# Antibody Fv variants against an acidic leucine-rich nuclear phosphoprotein 32 family member

The target was an acidic leucine-rich nuclear phosphoprotein 32 family member from Bilateria.

Target sequence: MENKPMLRLSALISCLKVTELVLDNCKSSNGEIEGLNDSFKELEFLSMANVQLTSLAKLPTLSKLRKLELSDNIISGGLEVLAERCPNLTYLNLSGNKIKDLGTVEALQNLKNLKSLDLFNCEITNLEDYRDSIFDLLQQITYLDGFDQEDNEAPDSEDDDDEGKFLK

Starting Fv, numbered sequentially along each chain: VH: QVQLVQSGAEVKKPGASVKVSCKASGYTFTDYYLHWVRQAPGQGLEWMGRILAIIGYTKYAPRLQDRVTMTRDTSTSTVYMELSSLRSEDTAVYYCARGSMTGSYGLAYWGQGTTVTVSS VL: DVVMTQSPLSLPVTLGQPASISCKSSQSSPSRFGPDPLNWFQQRPGQSPRRLIYEASNRASGVPDRFSGSGSGTDFTLKISRVEAEDVGVYYCMQKFGKLYTFGQGTRLEIK

This is the structural model for those sequences.
Amino acid sequence: MENKPMLRLSALISCLKVTELVLDNCKSSNGEIEGLNDSFKELEFLSMANVQLTSLAKLPTLSKLRKLELSDNIISGGLEVLAERCPNLTYLNLSGNKIKDLGTVEALQNLKNLKSLDLFNCEITNLEDYRDSIFDLLQQITYLDGFDQEDNEAPDSEDDDDEGKFLK
Amino acid sequence: QVQLVQSGAEVKKPGASVKVSCKASGYTFTDYYLHWVRQAPGQGLEWMGRILAIIGYTKYAPRLQDRVTMTRDTSTSTVYMELSSLRSEDTAVYYCARGSMTGSYGLAYWGQGTTVTVSS
Amino acid sequence: DVVMTQSPLSLPVTLGQPASISCKSSQSSPSRFGPDPLNWFQQRPGQSPRRLIYEASNRASGVPDRFSGSGSGTDFTLKISRVEAEDVGVYYCMQKFGKLYTFGQGTRLEIK
């Protein structure tokens, strides 16, 4: 973890103007992601894939966050934080985490704007009628693991390809 | 391990309602649908609907959707099926059933059945 | 309105001989996220149904290997390689179509 780059965005640009932040593969032995706090008020996209994250308890309030990538971490619960801290999420990727049952994902019901959810490679996908049960539980979502209830693939550009990427 | 134990036989008059219970044990109740299937005397099996235990979300067979109501109580791990405006053709054995953990879309575990007789 | 049609509806069989039951659906149930959702059940006289086959061809736990399932799409078959006295009962196919489940009308197996 300590051999990976730490987040140091404040020295290069104002945190108040950053709309996209990618911290993937930043493995720290102390688990810190320095500089990620409530100051990122304009953040619309955050990625923290493969950073050995176990808990979302330290997630700052990111009221404009629309897309959150948390794939390949060690998250097993505590998802209620997302509705509290990131209430406007439309896309959430929890693929490759330790999510096991419907009780754990029930908290995602409070993400009223959630449209797309990825849980691929989580133990929960082994439940009988997994897809039916997730769509029944989370009636606000349209896409699960990249496909809707009729097996139509989600559009690639819908999420943010053209609008959410800025050099700052 | 998995057990589904149903309430006892019922005799009803046309126009009444019946409520049958199914108590589940031996598994995580909230991770599964429970289904209801009925069988009139000398007839085949008819799927009536299912309920997702964690939130009580239901899907009913179109033929029955205006008369059937399924509910559950997570504190007792019990599902209920209520059929209203009973007719003589509703005389049947009513079964609850659950799928298996092995990834099937089937009804692997069945209750013992509850006989409901509708007669004047 | 999906219909599952079984044939024959009545099947008298001599002990030790093979038996074959056909199940045909009026439409297919395709899904890229799951196997064929076709099941076979056995109901012995006076008993609750018992699952024999799931996902068209997989034997359920505790089911003898003389039972086998096959087929795909709209055409499915249950075979019993050697019928035994305990096999008397009614056999049902069932398939999931979206969020709805439909049984065939049943096939009564008897020893003649």
């Amino acid at each position: 973890m300590e051999n990976k780059p730490m987040l140091r965005l404040s020295a290069l640009i104002s945190c108040l103007k950053v709309t996209e932040l990618v911290l993937d593969n930043c493995k720290s032995s102390n688990g810190e992601i320095e500089g990620l706090n409530d100051s990122f008020k304009e953040l619309e996209f955050l990625s923290m894939a493969n950073v050995q994250l176990t808990s979302l308890a330290k997630l700052p309030t990111l009221s404009k966050l629309r897309k959150l990538e948390l794939s390949d971490n060690i998250i097993s619960g505590g998802l209620e934080v997302l509705a509290e801290r990131c209430p406007n999420l439309t896309y959430l990727n929890l693929s490759g985490n330790k999510i096991k049952d419907l009780g754990t994902v029930e908290a995602l019901q409070n993400l009223k704007n959630l449209k797309s959810l990825d849980l691929f490679n989580c133990e929960i996908t082994n439940l009988e009628d997994y897809r039916d049960s997730i769509f029944d539980l989370l009636q606000q979502i349209t896409y699960l693991d990249g496909f809707d209830q009729e097996d139509n693939e989600a559009p690639d550009s819908e999420d943010d390809d053209d609008e959410g990427k800025f050099l700052k | 391990q998995v057990q589904l134990v149903q309430s006892g036989a019922e005799v009803k008059k046309p126009g009444a309602s019946v409520k049958v219970s199914c108590k589940a044990s031996g598994y995580t109740f909230t991770d599964y649908y429970l289904h209801w299937v009925r069988q009139a005397p000398g007839q085949g099996l008819e799927w009536m609907g299912r309920i997702l235990a964690i939130i009580g979300y239901t899907k009913y067979a179109p033929r029955l959707q205006d008369r059937v109501t399924m509910t559950r109580d997570t504190s007792t791990s019990t599902v209920y099926m209520e059929l209203s405006s009973l007719r003589s053709e509703d005389t049947a054995v009513y079964y609850c059933a659950r799928g298996s953990m092995t990834g099937s879309y089937g009804l692997a575990y069945w209750g013992q059945g509850t006989t409901v007789t509708v007669s004047s | 309105d999906v219909v599952m049609t079984q044939s024959p509806l009545s099947l008298p069989v001599t002990l030790g001989q093979p038996a074959s039951i056909s199940c045909k659906s009026s439409q297919s149930s395709p899904s890229r996220f799951g196997p064929d959702p076709l099941n076979w059940f056995q109901q012995r006289p006076g008993q609750s149904p018992r699952r024999l086959i799931y996902e068209a061809s997989n034997r359920a736990s505790g089911v003898p290997d003389r039972f086998s399932g096959s087929g795909s799409g709209t055409d499915f078959t249950l075979k019993i390689s050697r019928v035994e006295a305990e096999d008397v009962g009614v056999y049902y196919c069932m398939q999931k179509f979206g969020k709805l489940y439909t049984f065939g009308q049943g096939t009564r197996l008897e020893i003649k």

All structures and binding effects here were inferred by computation, and none was measured.

## Mutant 1: H:Y33H and H:S100Y

On the binder (H: for heavy chain, L: for light; target residues have no prefix), H:Tyr33 lay against Asp129, Asp132 and Ser133. It hydrogen-bonded to Asp136 and the backbones of Asp132 and Ser133, while H:Ser100 made a backbone hydrogen bond to Glu128.

With histidine and tyrosine in their respective places, predicted binding was greatly reduced. The mutant could not be placed reliably on the target. Losing the H:Tyr33 network is a plausible cause, but so is added bulk at H:100.

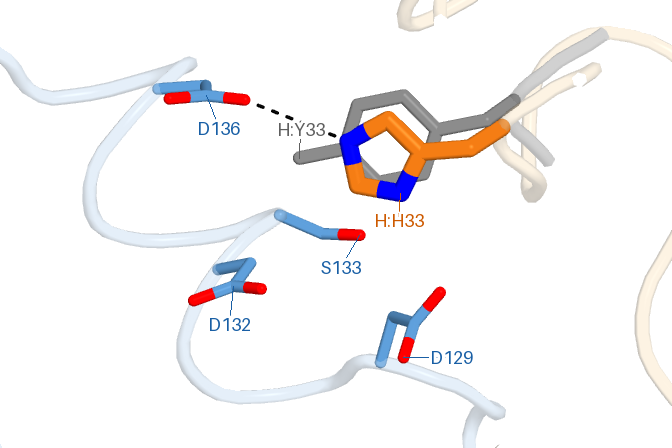
H:Y33H near target Asp129, Asp132, Ser133 and Asp136, with the old side chain gray, the new one orange and target residues blue. Here and below, any dashes link polar atoms that lie close in one sampled model; the text goes by what most predictions agree on, which may be fewer bonds.

## Mutant 2: H:I54N

Asparagine replaced H:Ile54, which rested against Leu102 and Glu106. The mutant ranked far worse than the starting design, which remained the baseline. No dependable binding geometry emerged, but a small polar amide is probably a poor substitute for a hydrocarbon next to Leu102.

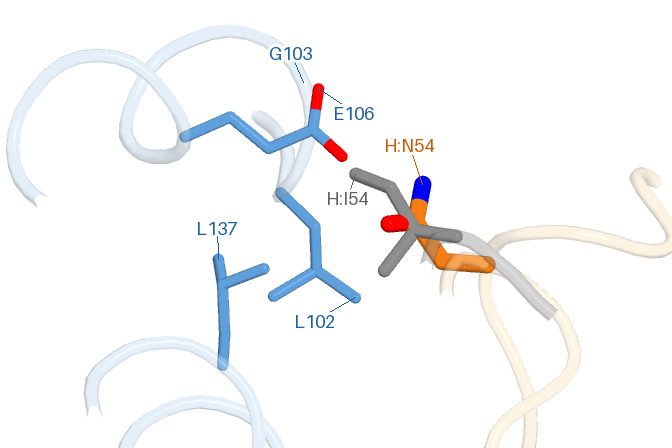
H:I54N with target Leu102, Gly103, Glu106 and Leu137.

## Mutant 3: H:M101D

H:Met101, which only grazed Asn126, became aspartate. The predicted effect was strongly positive, and the replacement entered the baseline.

The aspartate also just grazed Asn126, so the contacts do not explain the gain. One possibility is that a charged side chain suited this lightly engaged loop position better than a hydrophobic one.

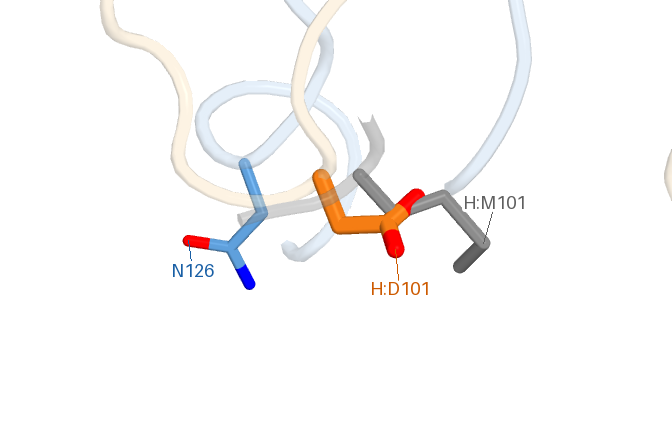
H:M101D beside target Asn126.

## Mutant 4: H:I55N and H:S100G

H:Ile55 sat against Leu137, and in this baseline H:Ser100 only brushed Glu128. Changing them to asparagine and glycine improved predicted binding, and both replacements were carried forward.

H:Asn55 kept the Leu137 contact and added a hydrogen bond to the Asp136 backbone, while H:Gly100 bonded to Glu128 through its own backbone. Nearby, H:Leu52 now reached Asp136 and H:Ile54 reached Leu137. The short amide may have helped CDR-H2 settle against this helix, although neither replacement was tested alone.

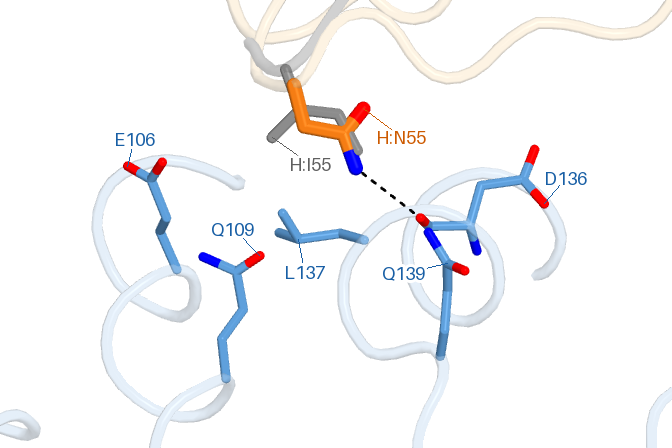
H:I55N with target Glu106, Gln109, Asp136, Leu137 and Gln139.

## Mutant 5: H:T30I and H:N55Y

Isoleucine replaced H:Thr30, at the fringe of Leu102, and tyrosine replaced H:Asn55, the partner of Leu137 and the Asp136 backbone. The pair was predicted to destabilize the complex severely.

H:Ile30 skimmed Leu102 and Gly103. H:Tyr55 lay against Glu106 and Leu137 and hydrogen-bonded to Glu106, but the Asp136 backbone bond was gone. H:Leu52 traded Asp136 for Leu102, H:Tyr57 picked up Leu137, and H:Tyr33 lost its bond to the Ser133 backbone. The large ring may have shifted its neighbors, though H:T30I could have contributed.

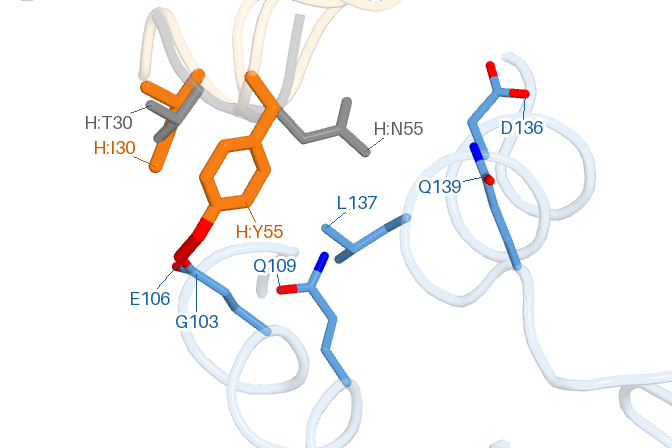
H:N55Y and H:T30I with target Gly103, Glu106, Gln109, Asp136, Leu137 and Gln139.

## Mutant 6: H:G99A

H:Gly99, in marginal contact with Glu128, became alanine. Predicted binding was essentially unchanged, so the baseline kept glycine.

Both H:Ala99 and H:Tyr32 now leaned on Glu128, and a backbone hydrogen bond to that residue passed from H:Gly106 to H:Ser104. The loop seemed to absorb the methyl group by exchanging comparable interactions.

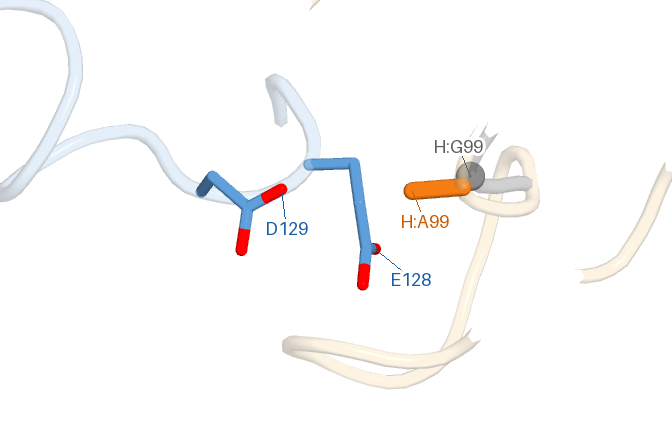
H:G99A with target Glu128 and Asp129.

## Mutant 7: H:G103R and L:R32I

Arginine replaced H:Gly103, which scarcely met Glu128. Isoleucine replaced L:Arg32, which contacted Phe147 and Asp151 and hydrogen-bonded to the Asp151 backbone. The mutant ranked about level with the baseline and was not kept.

H:Arg103 bonded to the Thr125 backbone, while L:Ile32 retained the packing without the hydrogen bond. The gain and loss may have cancelled, or neither mattered much.

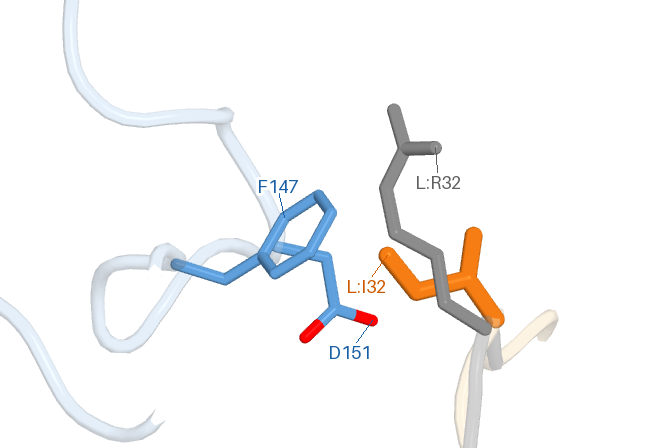
L:R32I with target Phe147 and Asp151.

## Mutant 8: H:G99L and L:D36N

Leucine replaced H:Gly99 at the edge of Glu128, and asparagine replaced L:Asp36, which had no persistent target contact. The predicted effect was neutral, and neither was retained.

H:Leu99 pressed against Glu128 and made a backbone hydrogen bond to it, while L:Asn36 stayed unengaged. H:Thr102 gained packing and a hydrogen bond with Asn126, and L:Ser31 bonded to Asp151 as L:Arg32 lost its bond there. H:99 apparently had room for a larger side chain without needing one.

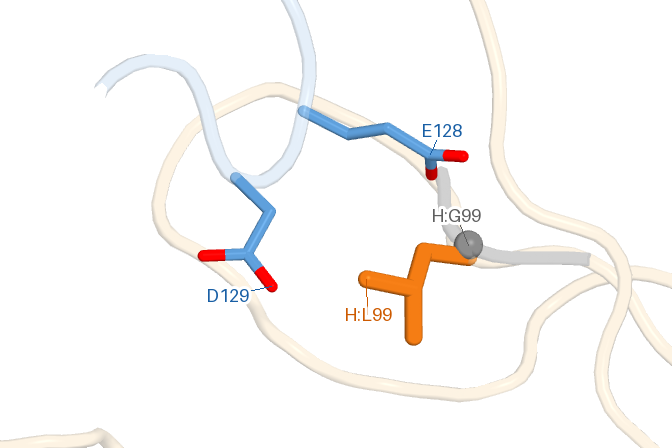
H:G99L with target Glu128 and Asp129.

## Mutant 9: H:I54H

H:Ile54, now nestled among Leu102, Glu106 and Leu137, became histidine. This was predicted to weaken binding greatly.

Histidine touched all the same residues and even added a hydrogen bond to Glu106. Together with H:I54N, this suggests that the two target leucines favored an aliphatic partner, and that the new bond could not repay the cost of burying polar atoms.

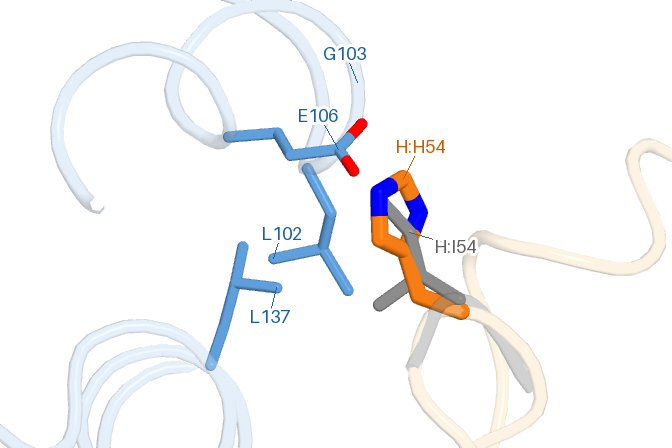
H:I54H with target Leu102, Gly103, Glu106 and Leu137.

## Mutant 10: H:G100S and H:Y105G

H:Gly100 and H:Tyr105 both made backbone hydrogen bonds to Glu128, and the tyrosine also rested on Asp129. Changing them to serine and glycine left predicted binding about the same, and the baseline stood.

H:Ser100 kept its backbone bond, H:Gly105 hardly reached Glu128, and L:Phe33 lost contact with Arg131. Unless the replacements offset each other, neither glycine at H:100 nor the ring at H:105 was essential.

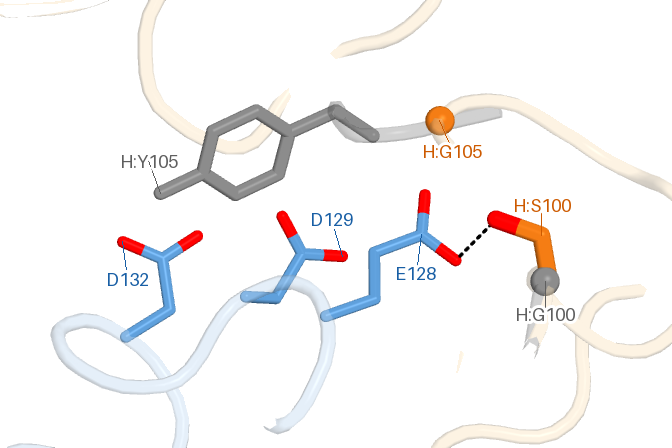
H:Y105G and H:G100S with target Glu128, Asp129 and Asp132.

## Mutant 11: L:F33I

Isoleucine replaced L:Phe33, whose ring lay against Arg131, Phe147 and Asp151. The ranking hardly moved, and phenylalanine stayed. L:Ile33 made no lasting target contact, which suggests that this patch of packing contributed little to predicted affinity.

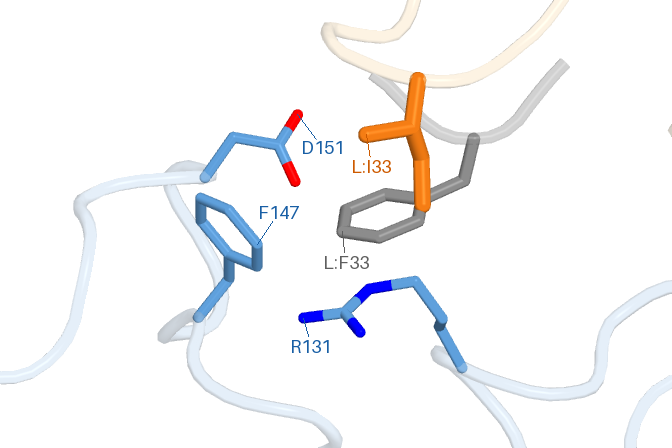
L:F33I with target Arg131, Phe147 and Asp151.

## Mutant 12: H:Y32H and H:Y105D

H:Tyr32, which had no stable target partner, became histidine. H:Tyr105, with its Asp129 packing and backbone bond to Glu128, became aspartate. Together they were predicted to stabilize the complex, and both joined the baseline.

Each new residue only brushed Glu128. However, H:Thr102 now met Asn126 and H:Gly103 formed a backbone-to-backbone hydrogen bond with Asp129, while H:Gly106 lost its bond to Glu128. The benefit may have come indirectly from a rearranged CDR-H3, and it cannot be assigned to either replacement.

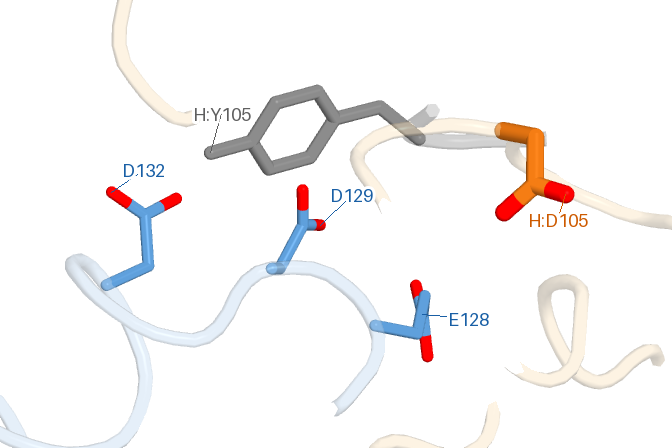
H:Y105D with target Glu128, Asp129 and Asp132.

## Mutant 13: H:A53P and L:K99S

Proline replaced H:Ala53, which made no regular target contact, and serine replaced L:Lys99, which formed a salt bridge with Asp136. There was no appreciable predicted effect, and neither was adopted.

Neither new residue engaged the target consistently. The salt bridge therefore looked dispensable, perhaps because the cost of desolvating its charges offset their attraction, although compensation by proline cannot be excluded.

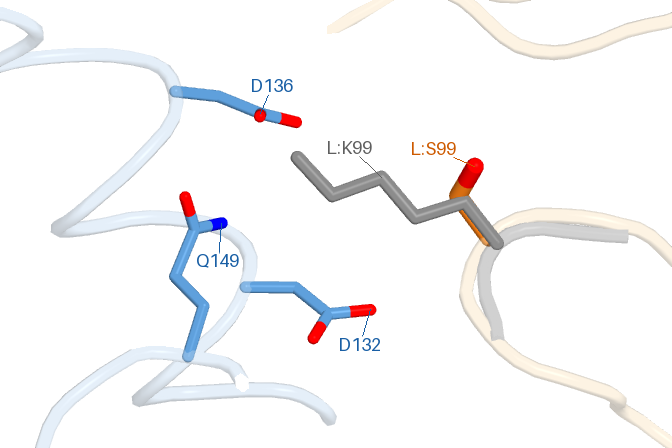
L:K99S with target Asp132, Asp136 and Gln149.

## Mutant 14: H:N55Y and H:T102Y

Tyrosines replaced H:Asn55, which engaged Leu137 and the Asp136 backbone, and H:Thr102, which touched Asn126. The mutant ranked far worse.

H:Tyr102 kept the Asn126 contact. H:Tyr55 lay on Gln109 and Leu137 without the backbone bond, while H:Leu52 lost Asp136, H:Ile54 lost Leu137 and L:Arg32 lost Asp151. The resemblance to mutant 5 points toward the ring at H:55, though it was never tested alone.

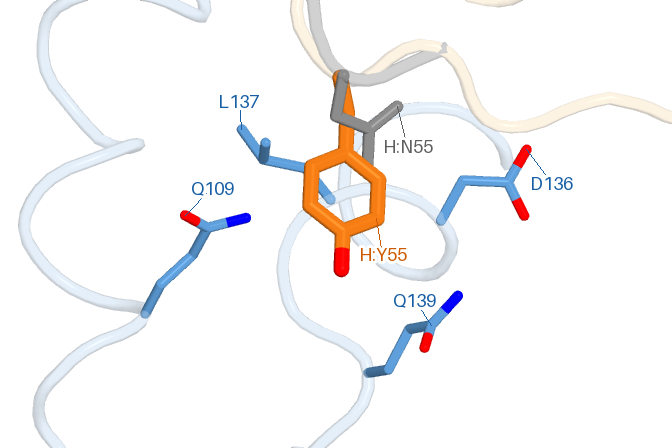
H:N55Y with target Gln109, Asp136, Leu137 and Gln139.

## Mutant 15: H:L52K and L:K99Y

H:Leu52, seated against Ser133 and Asp136, became lysine, and L:Lys99, the salt-bridge partner of Asp136, became tyrosine. The predicted effect was strongly negative.

The complex could not be modelled with confidence. Since mutant 13 tolerated the loss of L:Lys99, a charge in the packed H:52 position is a reasonable suspect, even on this acidic surface. Tyrosine's bulk at L:99 could also have been responsible.

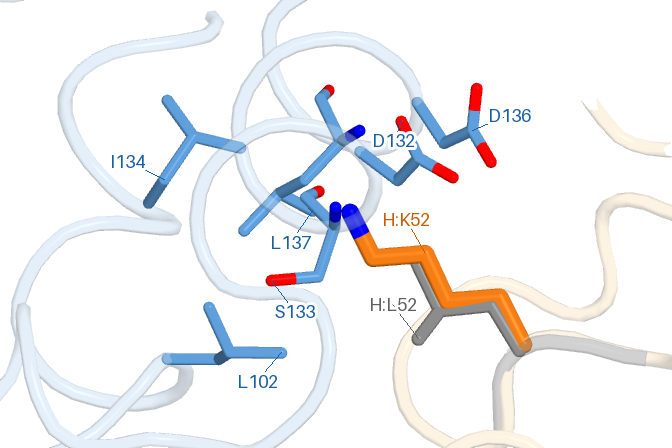
H:L52K, laid onto the earlier design's pose, with target Leu102, Asp132, Ser133, Ile134, Asp136 and Leu137.

## Mutant 16: H:N55R

Arginine replaced H:Asn55 at its contact with Leu137 and the Asp136 backbone. Predicted binding was reduced.

H:Arg55 made only glancing contact with Glu106, Gln109 and Leu137. As in both H:N55Y mutants, the backbone bond vanished and H:Leu52 came away from Asp136. A compact fit seemed to matter more here than a charge complementary to Glu106.

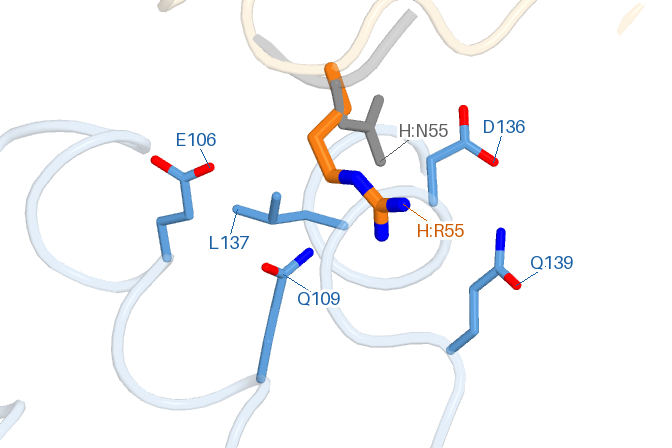
H:N55R with target Glu106, Gln109, Asp136, Leu137 and Gln139.

## Mutant 17: H:I54L and H:G103W

Leucine replaced H:Ile54 among Leu102, Glu106 and Leu137, and tryptophan replaced H:Gly103, whose backbone bonded to that of Asp129. The combination was predicted to weaken binding.

H:Leu54 kept those neighbors and added the target's Gly103. H:Trp103 bonded to the Asn126 backbone instead of Asp129, and H:Thr102 lost its Asn126 contact. Either altered branching at H:54 or a disturbed CDR-H3 could explain the decline.

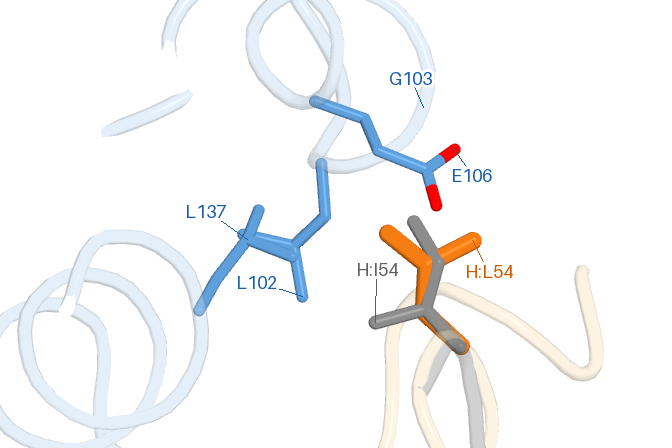
H:I54L with target Leu102, Gly103, Glu106 and Leu137.

## The final design

Mutant 12 was the best overall and ranked far better than the start, with a confidently predicted interface. It carried H:Y32H, H:I55N, H:S100G, H:M101D and H:Y105D.

Final Fv: VH: QVQLVQSGAEVKKPGASVKVSCKASGYTFTDHYLHWVRQAPGQGLEWMGRILAINGYTKYAPRLQDRVTMTRDTSTSTVYMELSSLRSEDTAVYYCARGGDTGSDGLAYWGQGTTVTVSS VL: DVVMTQSPLSLPVTLGQPASISCKSSQSSPSRFGPDPLNWFQQRPGQSPRRLIYEASNRASGVPDRFSGSGSGTDFTLKISRVEAEDVGVYYCMQKFGKLYTFGQGTRLEIK

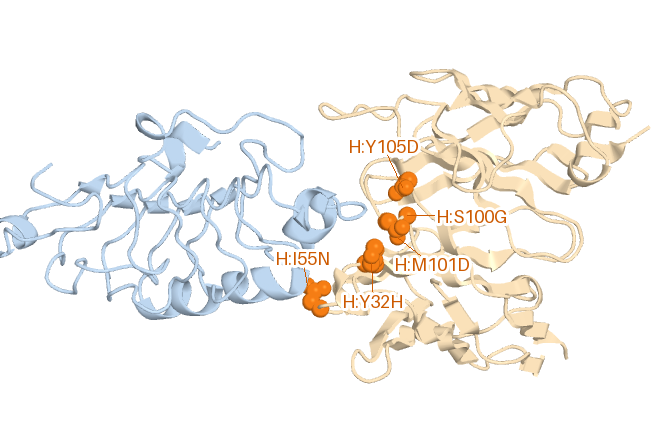
The whole final complex, with the target pale blue, the binder pale orange and side chains that differ from the start as orange spheres.

## What the predictions favored

The clearest preferences lay in CDR-H2, against the target's helices. The predictions favored isoleucine at H:54, beside Leu102 and Leu137, and a compact residue at H:55, where asparagine could bond to the Asp136 backbone. Leucine at H:52 and tyrosine at H:33 also looked worth preserving, though that evidence came from paired replacements. H:Arg50 and L:Lys96 formed salt bridges with Asp129 and Asp132 in the final model, but neither was varied.

In CDR-H3, aspartate was strongly favored over methionine at H:101 despite minimal contact. Aspartate at H:105 was favored together with histidine at H:32, in a design whose H:Gly103 backbone bonded to Asp129. H:99 and the light-chain positions L:32 and L:33 appeared permissive.

The predictions argued against polar residues at H:54, long or bulky ones at H:55 and, less certainly, lysine at H:52. They gave no support to adding positive charge merely because the target is acidic, or to gaining a hydrogen bond at the expense of the CDR-H2 fit.